Mutating an antibody Fv against NlpD

The target was the murein hydrolase activator NlpD from Mycobacteroides franklinii, possibly a single domain of it.

Target sequence: MGVRIENAVGTPVLAAADGLITRAGTLASNDTVVAIQHPDGVVTQYWHVDTWVVSPSQPVKAGEQIATFGENRHADGLYFQVSRDGKPTDARAWLASHGAQLGLLEF

Starting Fv, with VH and VL each numbered sequentially: VH: QVQLVESGAEVKKPGSSVKVSCKASGGTFRKSIISWVRQAPGRGLEWMGRFAFFLDTANYAQNFPGRVTITADKSTSTVYMELRSLTSDDTAVYYCARHNPYNYLDVWGQGTMVTVSS VL: AIRMTQSPSTLSASVGDRVTITCRASQTVYEFLAWYQQKPGKAPKLLIYDASNLYSGVPSRFSGSGSGTEFTLTISSLQPDDFATYYCQQEGVSVTYTFGQGTRLEIK

Predicted complex (target, then binder):
């Protein structure tokens, strides 16, 4: 499943890997999401971000800022999910395989 | 103004394959994502897959397992859809369509009729 | 894959009528749902994106609502140009797409 990541308000949220932005915006529920498509049907999702700095269809590189951590409006902080071909996958396992580039996601 | 022009109609025999092309112009093609959608006569729309130029990769619908390949040529701004092992159930109009920045299909090709006759 | 089910499959109505078409998803698609209009022999046209936003040039008599798994397209006062087939389509956040089976809107 997904994983909760907490950090100080205003801290950059960074892309976990190279990819293409597929979603960036606020829903009618006032929940916010950034989603990135990667190779092999993988999509990473960054829920509950405060400010996004990317647009749909924008390419991004691993470690590039995509958003910021916000105030704890959802008690859970940033919620990170991973899917493959539309099916949820183990986000902790995926992050572990990308750990060196993704250390900033946990701060 | 972006336009999508598809290749001409084709008549095919069962068991063969078809490759339809879709040429795009206008806009920044490096950011383009192109989907293929088909429609059998009197039937609804069926998404087949898409190609994302930035990632040089395709994603496919689950209901065409192993039968669809979507490729592209960046130098000619062209996307190709190949459907293999044709049956009469594959008789349809095949559309290419471009995703807008909100990921919805706002520009469509004219459609390519593929007829598979036994 | 996420299934999209439209109702009704066919709807007969008169000019001036208010029409509502529903779309139900087998799991949440959040607000990432579009509506398309298609006339015979033509490619589909985008009407509504993100459940409720009118696409450029679409008449204001069209409106969309819903989130999660249930969505509606409403035409507040039918015009002759509105007799067509309507499709919902989801993307979610997963880069896979599914269309509903369509709703054919016919003149009564």
């Amino acid at each position: 499943m997904g994983v909760r990541i907490e950090n100080a308000v205003g801290t950059p949220v960074l892309a976990a890997a190279d990819g293409l932005i597929t979603r960036a915006g606020t829903l009618a529920s006032n929940d916010t999401v950034v989603a990135i498509q990667h190779p092999d049907g993988v999509v990473t999702q960054y829920w509950h971000v405060d400010t996004w700095v990317v647009s749909p269809s924008q390419p991004v590189k691993a470690g590039e800022q995509i958003a910021t951590f916000g105030e704890n409006r959802h008690a859970d902080g940033l919620y990170f999910q991973v899917s493959r071909d539309g099916k949820p996958t183990d986000a902790r396992a995926w992050l572990a395989s990308h750990g060196a580039q993704l250390g900033l996601l946990e701060f | 103004q972006v336009q999508l022009v598809e290749s001409g109609a084709e008549v095919k025999k069962p068991g063969s394959s078809v490759k339809v092309s879709c040429k795009a112009s206008g806009g920044t093609f490096r950011k383009s994502i192109i989907s293929w959608v088909r429609q059998a006569p009197g039937r609804g729309l069926e998404w087949m897959g898409r190609f994302a130029f930035f990632l040089d990769t395709a994603n496919y619908a689950q209901n065409f397992p192993g039968r669809v390949t979507i490729t592209a040529d960046k130098s000619t701004s062209t996307v190709y859809m190949e459907l293999r092992s044709l049956t009469s159930d594959d008789t349809a109009v095949y559309y290419c369509a471009r995703h807008n920045p909100y990921n919805y299909l706002d520009v469509w090709g004219q459609g390519t009729m593929v007829t598979v006759s036994s | 894959a996420i299934r999209m089910t439209q109702s009704p499959s066919t709807l007969s109505a008169s000019v001036g009528d208010r029409v509502t078409i529903t779309c139900r998803a087998s799991q949440t698609v959040y607000e990432f749902l579009a509506w398309y209009q298609q006339k015979p022999g033509k490619a589909p046209k985008l009407l509504i994106y993100d459940a409720s936003n009118l696409y450029s040039g679409v008449p204001s008599r069209f409106s969309g609502s819903g989130s999660g798994t249930e969505f509606t397209l409403t035409i507040s006062s039918l015009q002759p140009d509105d007799f067509a087939t309507y499709y919902c389509q989801q993307e979610g956040v997963s880069v896979t797409y599914t269309f509903g089976q369509g709703t054919r809107l016919e003149i009564k």

All the structures here were modelled, and the outcomes are predictions drawn from them rather than measurements.

1. The design with VH Y102H and VL Y30L was annotated as lowering predicted affinity, so we kept the starting Fv as our template. VL Tyr30 had packed against target Leu27 and Trp47, while VH Tyr102 only grazed target Arg23. The variant had no reliable pose. Losing the ring beside Trp47 may have mattered, but we could not separate the two mutations.

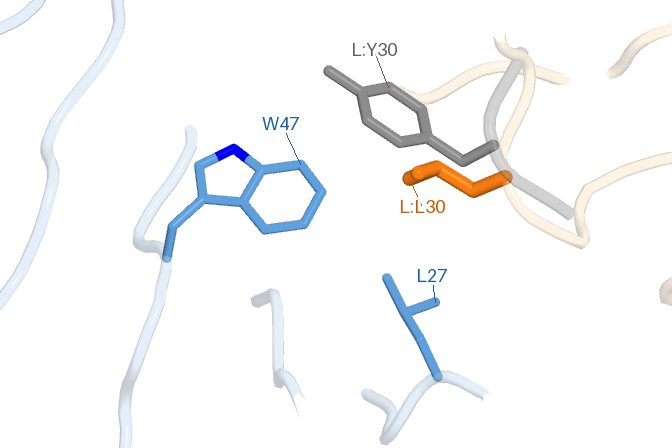
VL Y30L beside target Leu27 and Trp47, with the old side chain gray, the new one orange and target residues blue. The close-ups each come from a single predicted structure, whose polar contacts are dashed; a bond that most other predictions lack is treated as absent in the text.

2. Seemingly, the VH Y104A variant's predicted affinity was lower than the template's. VH Tyr104 had hydrogen-bonded to target Arg23, and without it the model found no convincing placement. Alanine has neither the hydroxyl nor the ring, and since it was the only mutation, we can infer that at least one of those features mattered.

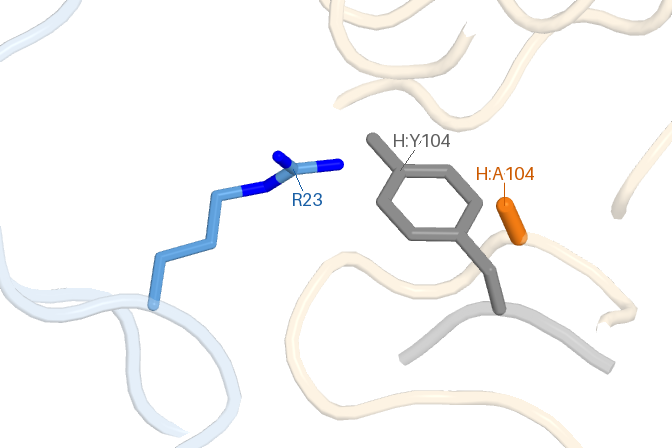
VH Y104A beside target Arg23.

3. In comparison to the template, the binder carrying VL E31I showed a predicted loss of affinity. VL Glu31 had packed on target Ala28 and hydrogen-bonded to its backbone. An isoleucine side chain cannot hydrogen-bond, which may explain why the pose became uncertain: this target loop seemed to suit a polar partner.

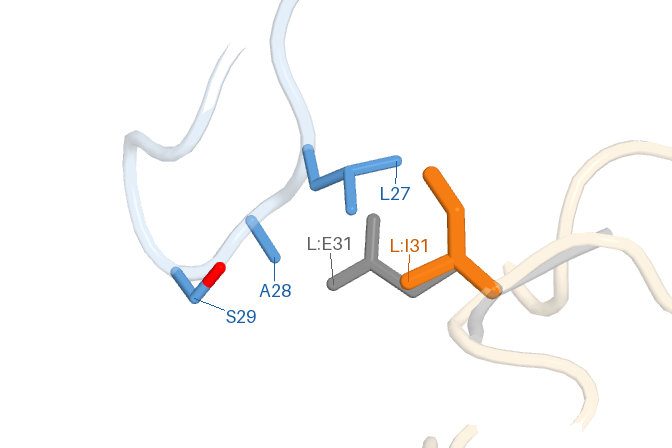
VL E31I laid onto the earlier design's pose, with target Leu27, Ala28 and Ser29.

4. For VH L55F, the prediction amounted to an improvement, and this design became the template. VH Leu55 had rested on target Gly19, Gln37 and His38. Phenylalanine kept those contacts and added Leu20 and Pro39, although neighboring VH Phe54 gave up its packing on Leu20. The broader ring probably covered this patch more fully.

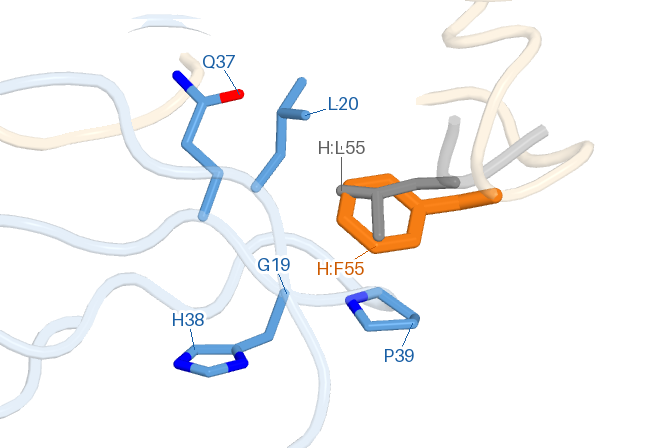
VH L55F among target Gly19, Leu20, Gln37, His38 and Pro39.

5. Binding was modelled for VH I33V with VH F55S, which hurt it badly. VH Ile33 had only brushed target Leu20 and Gln37, whereas VH Phe55 had spanned the patch we just saw. No trustworthy pose emerged. Replacing that ring with a small, polar serine was the likelier cause, though valine also shortened position 33.

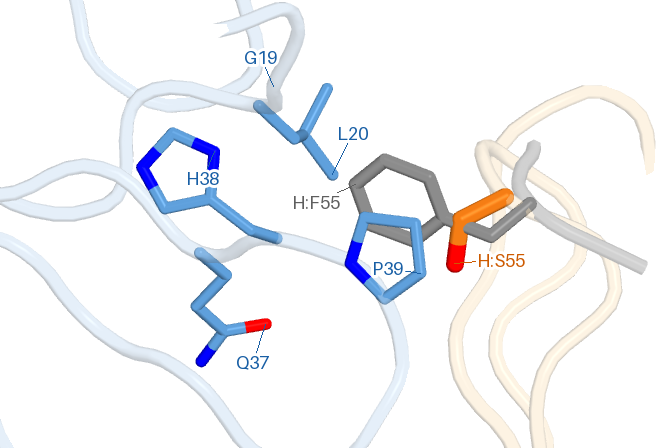
VH F55S laid onto the earlier design's pose, with target Gly19, Leu20, Gln37, His38 and Pro39.

6. It seemed that VH F54R and VH F55Y, placed in the template, were strongly unfavorable to predicted binding. VH Phe54 had packed on target Pro59, with VH Phe55 alongside on Leu20 and its neighbors. The model could not place the variant with confidence. A new charge and a new hydroxyl may each have suited this largely nonpolar surface poorly.

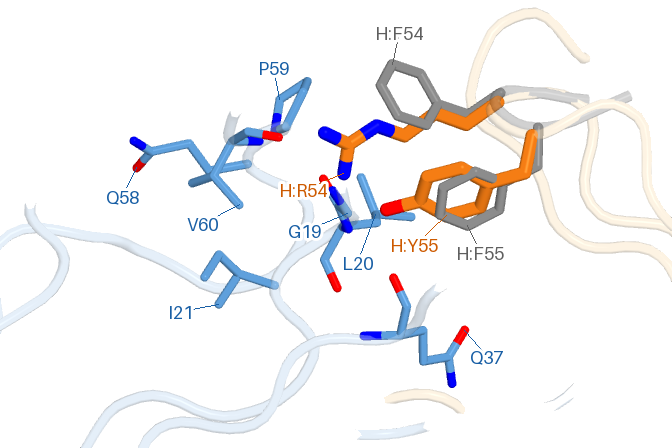
VH F55Y and F54R laid onto the earlier design's pose, with target Gly19, Leu20, Ile21, Gln37, Gln58, Pro59 and Val60.

7. The pair VH Y102L and VL V93G was annotated as roughly preserving predicted affinity, and the template stayed. VH position 102 traded a backbone hydrogen bond with target Arg23 for packing on Pro56. VL Gly93 lost valine's packing on target Gln45, and VL Val95 came off Gln37. Either these contacts mattered little or the gains and losses cancelled.

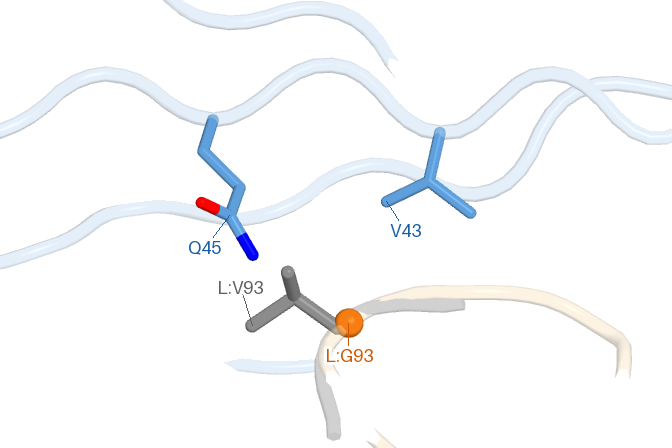
VL V93G beside target Val43 and Gln45.

8. With VH I33L and VL D50Y, computed affinity appeared far lower than the template's. VL Asp50 had formed a salt bridge with target Arg23, while VH Ile33 lay at the edge of Leu20 and Gln37. The variant lacked a dependable pose. Tyrosine removed a negative charge beside the arginine and added bulk, a plausible cost, though it was not tested alone.

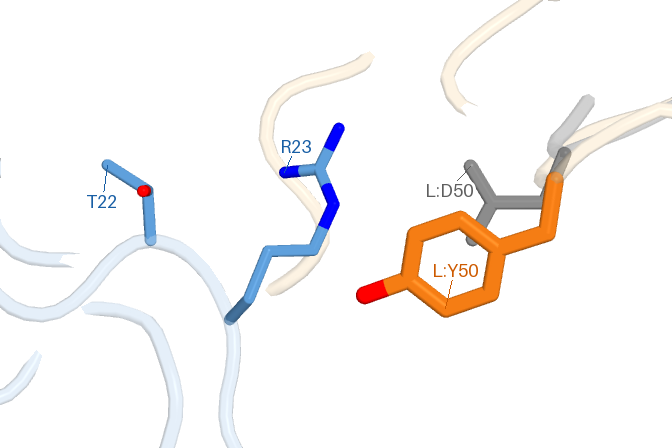
VL D50Y beside target Thr22 and Arg23.

9. Compared with the template, the binder carrying only VH I33L showed a loss of predicted affinity. Leucine still grazed target Gln37 but no longer reached Leu20, perhaps because it branches differently from isoleucine. The loss was smaller than in design 8, suggesting that VL D50Y had done additional harm there.

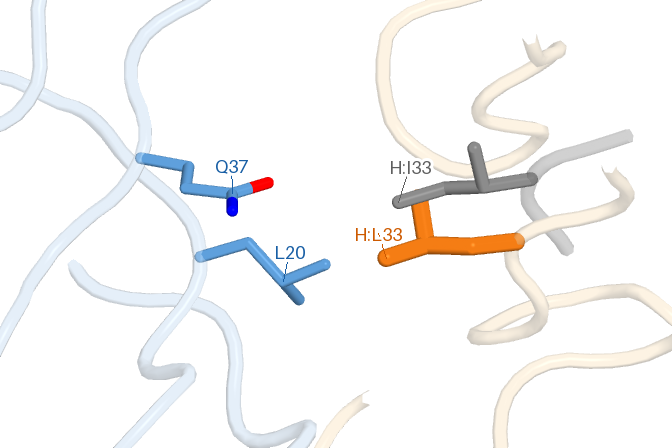
VH I33L beside target Leu20 and Gln37.

10. Taken together, VL V93N and VL T96V were a predicted improvement, and we carried both forward. Where VL Val93 had packed on target Gln45, asparagine lay against Gly86 and hydrogen-bonded to its backbone. VL Val96 packed on target Asp85, as threonine had. Elsewhere, VH Phe54 regained target Leu20 and VL Val95 left Gln37. An amide suits exposed loop backbone, but neither mutation could claim the gain alone.

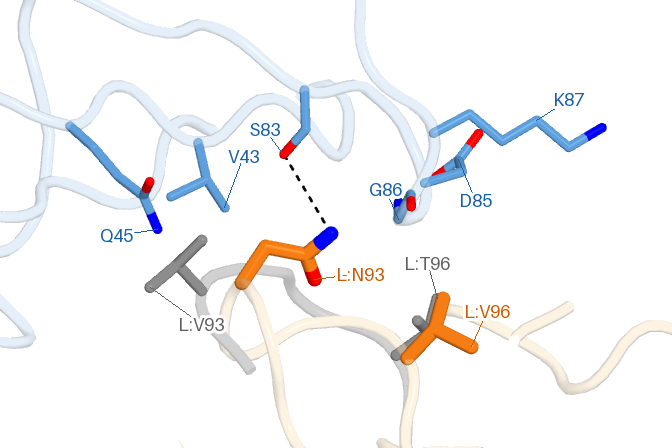
VL V93N and T96V with target Val43, Gln45, Ser83, Asp85, Gly86 and Lys87.

11. Binding was computed for VH K31Y with VH P101I, which helped it and gave us a new template. VH Lys31 had packed on target Pro59, and tyrosine covered both Pro59 and Leu20. VH Ile101, like proline before it, only skimmed target Thr22, Pro56 and Ser57. The contacts pointed to the added ring, though removing proline could also have altered the binder's loop.

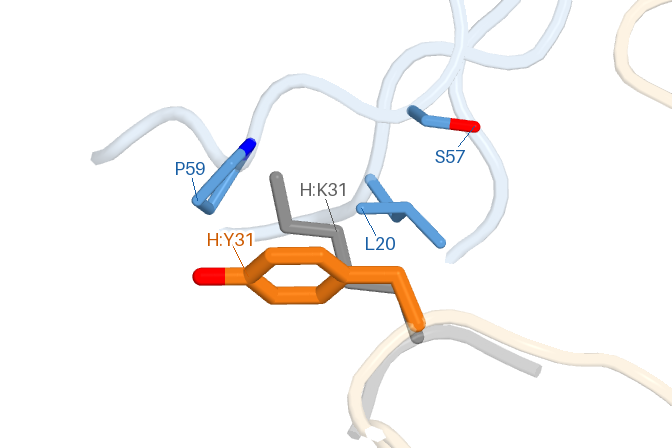
VH K31Y beside target Leu20, Ser57 and Pro59.

12. It seemed that VL S52A and VL S94G were largely inconsequential for predicted binding, and we kept neither. VL position 52 grazed target Ala28 before and after. VL Ser94 had brushed target Gln37, Val43 and Gly86, while glycine made no lasting contact. Both serines apparently contributed little in this template.

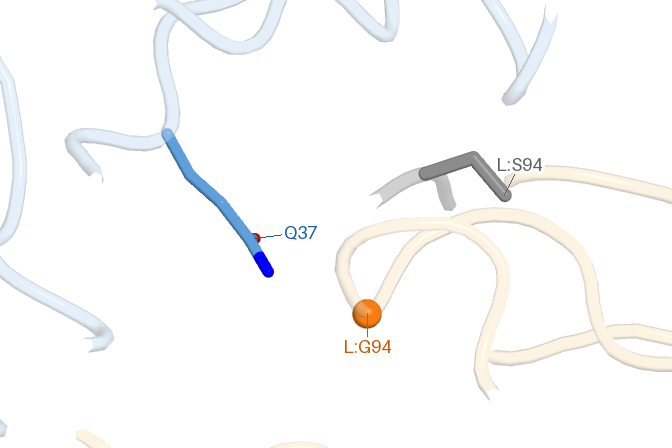
VL S94G near target Gln37, with the old binder laid onto the new pose.

13. The design with VL N93I and VL V96N was annotated as lowering predicted affinity. In the current template, VL Asn93 only skimmed target Val43, Gln45 and Ser83, so its earlier hydrogen bond had not persisted. Isoleucine packed on target Val43, Gln45 and Trp47, and VL Asn96 replaced packing on target Asp85 with a hydrogen bond to its backbone. These seemingly useful contacts did not explain the loss.

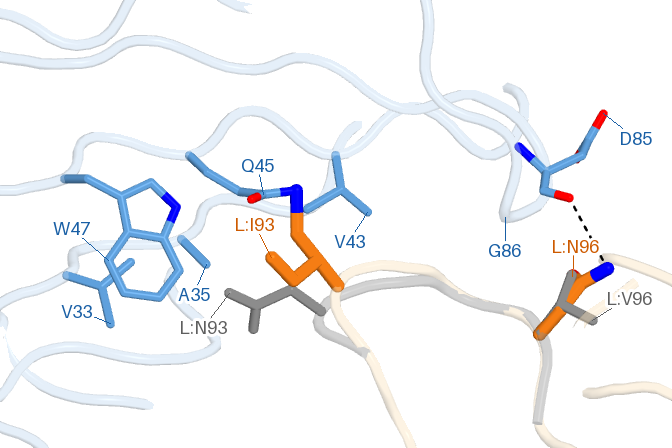
VL N93I and V96N with target Val33, Ala35, Val43, Gln45, Trp47, Asp85 and Gly86.

14. For VH Y102L with VL Y30F, predicted affinity was apparently lower than the template's. VH position 102 grazed target Arg23 either way. VL Phe30 kept the packing on target Trp47 but lost tyrosine's hydrogen bond to Gln81. Since VH Y102L had appeared in the neutral design 7, the missing hydroxyl was the likelier cause, though it was never isolated.

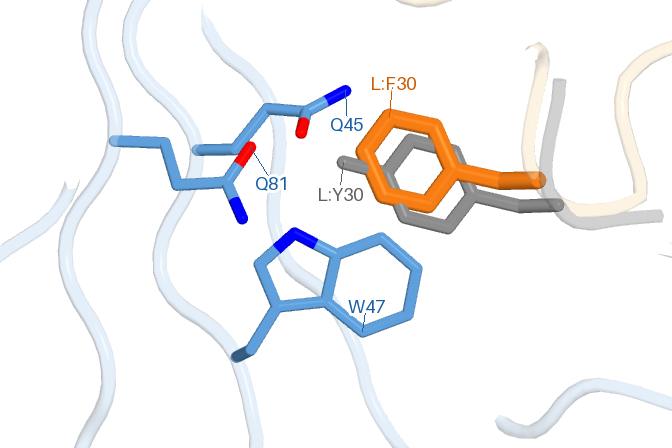
VL Y30F beside target Gln45, Trp47 and Gln81.

15. Relative to the template, the binder carrying VH I101S and VL N93Q showed a drop in computed affinity. VH Ser101 still brushed target Thr22 and Pro56 but lost Ser57. VL Gln93 hydrogen-bonded to target Ser83 and packed on Ser83 and Gly86, while VL Ser94 gained a backbone hydrogen bond with target Gln37. Again the contacts left the result unexplained.

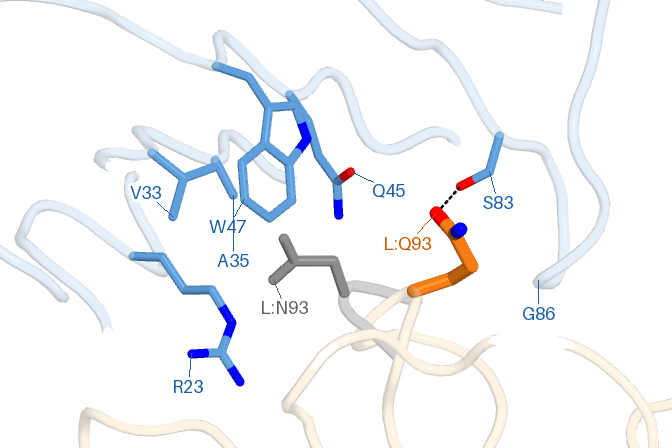
VL N93Q with target Arg23, Val33, Ala35, Gln45, Trp47, Ser83 and Gly86.

16. The summary for VH I33F with VL Y55H was a predicted improvement, and both entered the template. VH Ile33 had merely brushed target Gln37, but phenylalanine packed on Leu20, Thr22 and Gln37, and VH Tyr31 added target Ser57. VL position 55 made no stable target contact before or after. The larger ring probably filled space that isoleucine and leucine could not, although it was not tested alone.

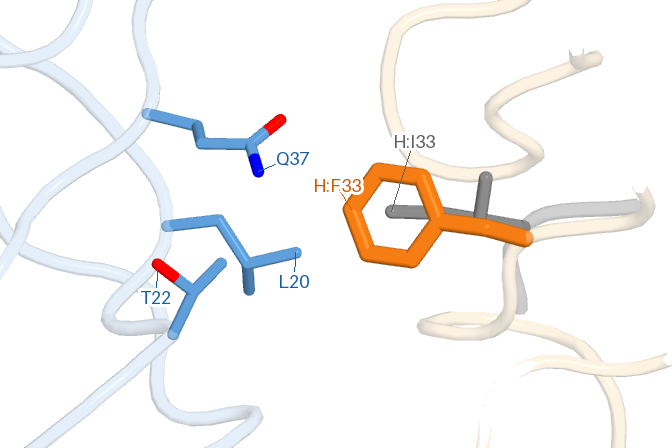
VH I33F beside target Leu20, Thr22 and Gln37.

17. Binding was modelled for VH F55Y with VL E31A, which hurt it severely, so the template stayed. VH Phe55 had packed on target Leu20, Gln37, His38 and Pro39. VL Glu31 had packed on target Leu27 and hydrogen-bonded to the backbone of Ala28 and Ser29, as well as the Ser29 side chain. No credible pose remained. Alanine could not make those bonds, echoing design 3, and the tyrosine echoed design 6, so either may have contributed.

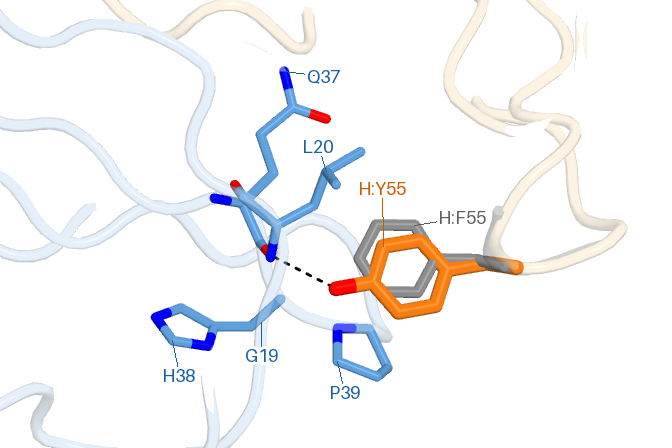
VH F55Y laid onto the earlier design's pose, with target Gly19, Leu20, Gln37, His38 and Pro39.

The best overall was design 16, predicted to bind far better than the start, with a confidently modelled interface. It carried VH K31Y, I33F, L55F and P101I, and VL Y55H, V93N and T96V.

Final Fv: VH: QVQLVESGAEVKKPGSSVKVSCKASGGTFRYSFISWVRQAPGRGLEWMGRFAFFFDTANYAQNFPGRVTITADKSTSTVYMELRSLTSDDTAVYYCARHNIYNYLDVWGQGTMVTVSS VL: AIRMTQSPSTLSASVGDRVTITCRASQTVYEFLAWYQQKPGKAPKLLIYDASNLHSGVPSRFSGSGSGTEFTLTISSLQPDDFATYYCQQEGNSVVYTFGQGTRLEIK

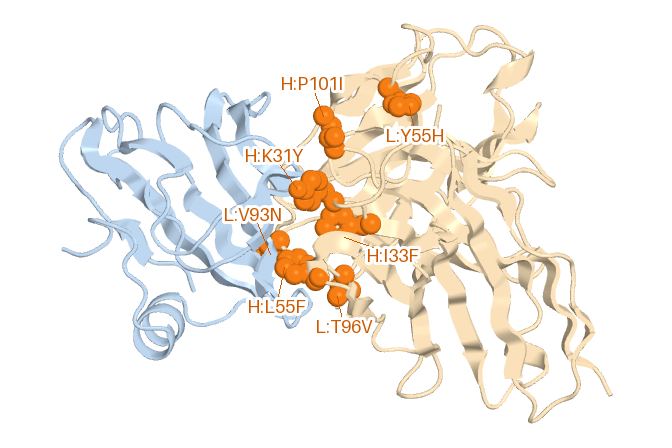
The final complex, with the target pale blue, the binder pale orange and side chains that differ from the start as orange spheres.

So what did this target want? The predictions favored aromatic rings around target Leu20, from Gln37 and Pro39 across to Pro59, supplied by VH Tyr31, Phe33, Phe54 and Phe55. They favored keeping target Arg23 surrounded, with salt bridges from VL Asp50 and Glu91, a hydrogen bond from VH Tyr104 and packing from VL Phe32. They also favored glutamate at VL 31 for the target's Ala28–Ser29 loop, and tyrosine at VL 30 for Trp47 and Gln81. VH Arg50 and Asn103 hydrogen-bonded to target Gln37 and the Thr22 backbone in both the starting and final models, but were never varied.

The predictions argued against alanine at VH 104, leucine at VH 33 and isoleucine at VL 31. Less directly, since these came in pairs, they argued against adding charge or hydroxyls at VH 54 and 55, or removing the acid at VL 50. Near target Asp85 and Gly86 they favored VL Asn93 with Val96, and designs that added contacts there could still fare worse.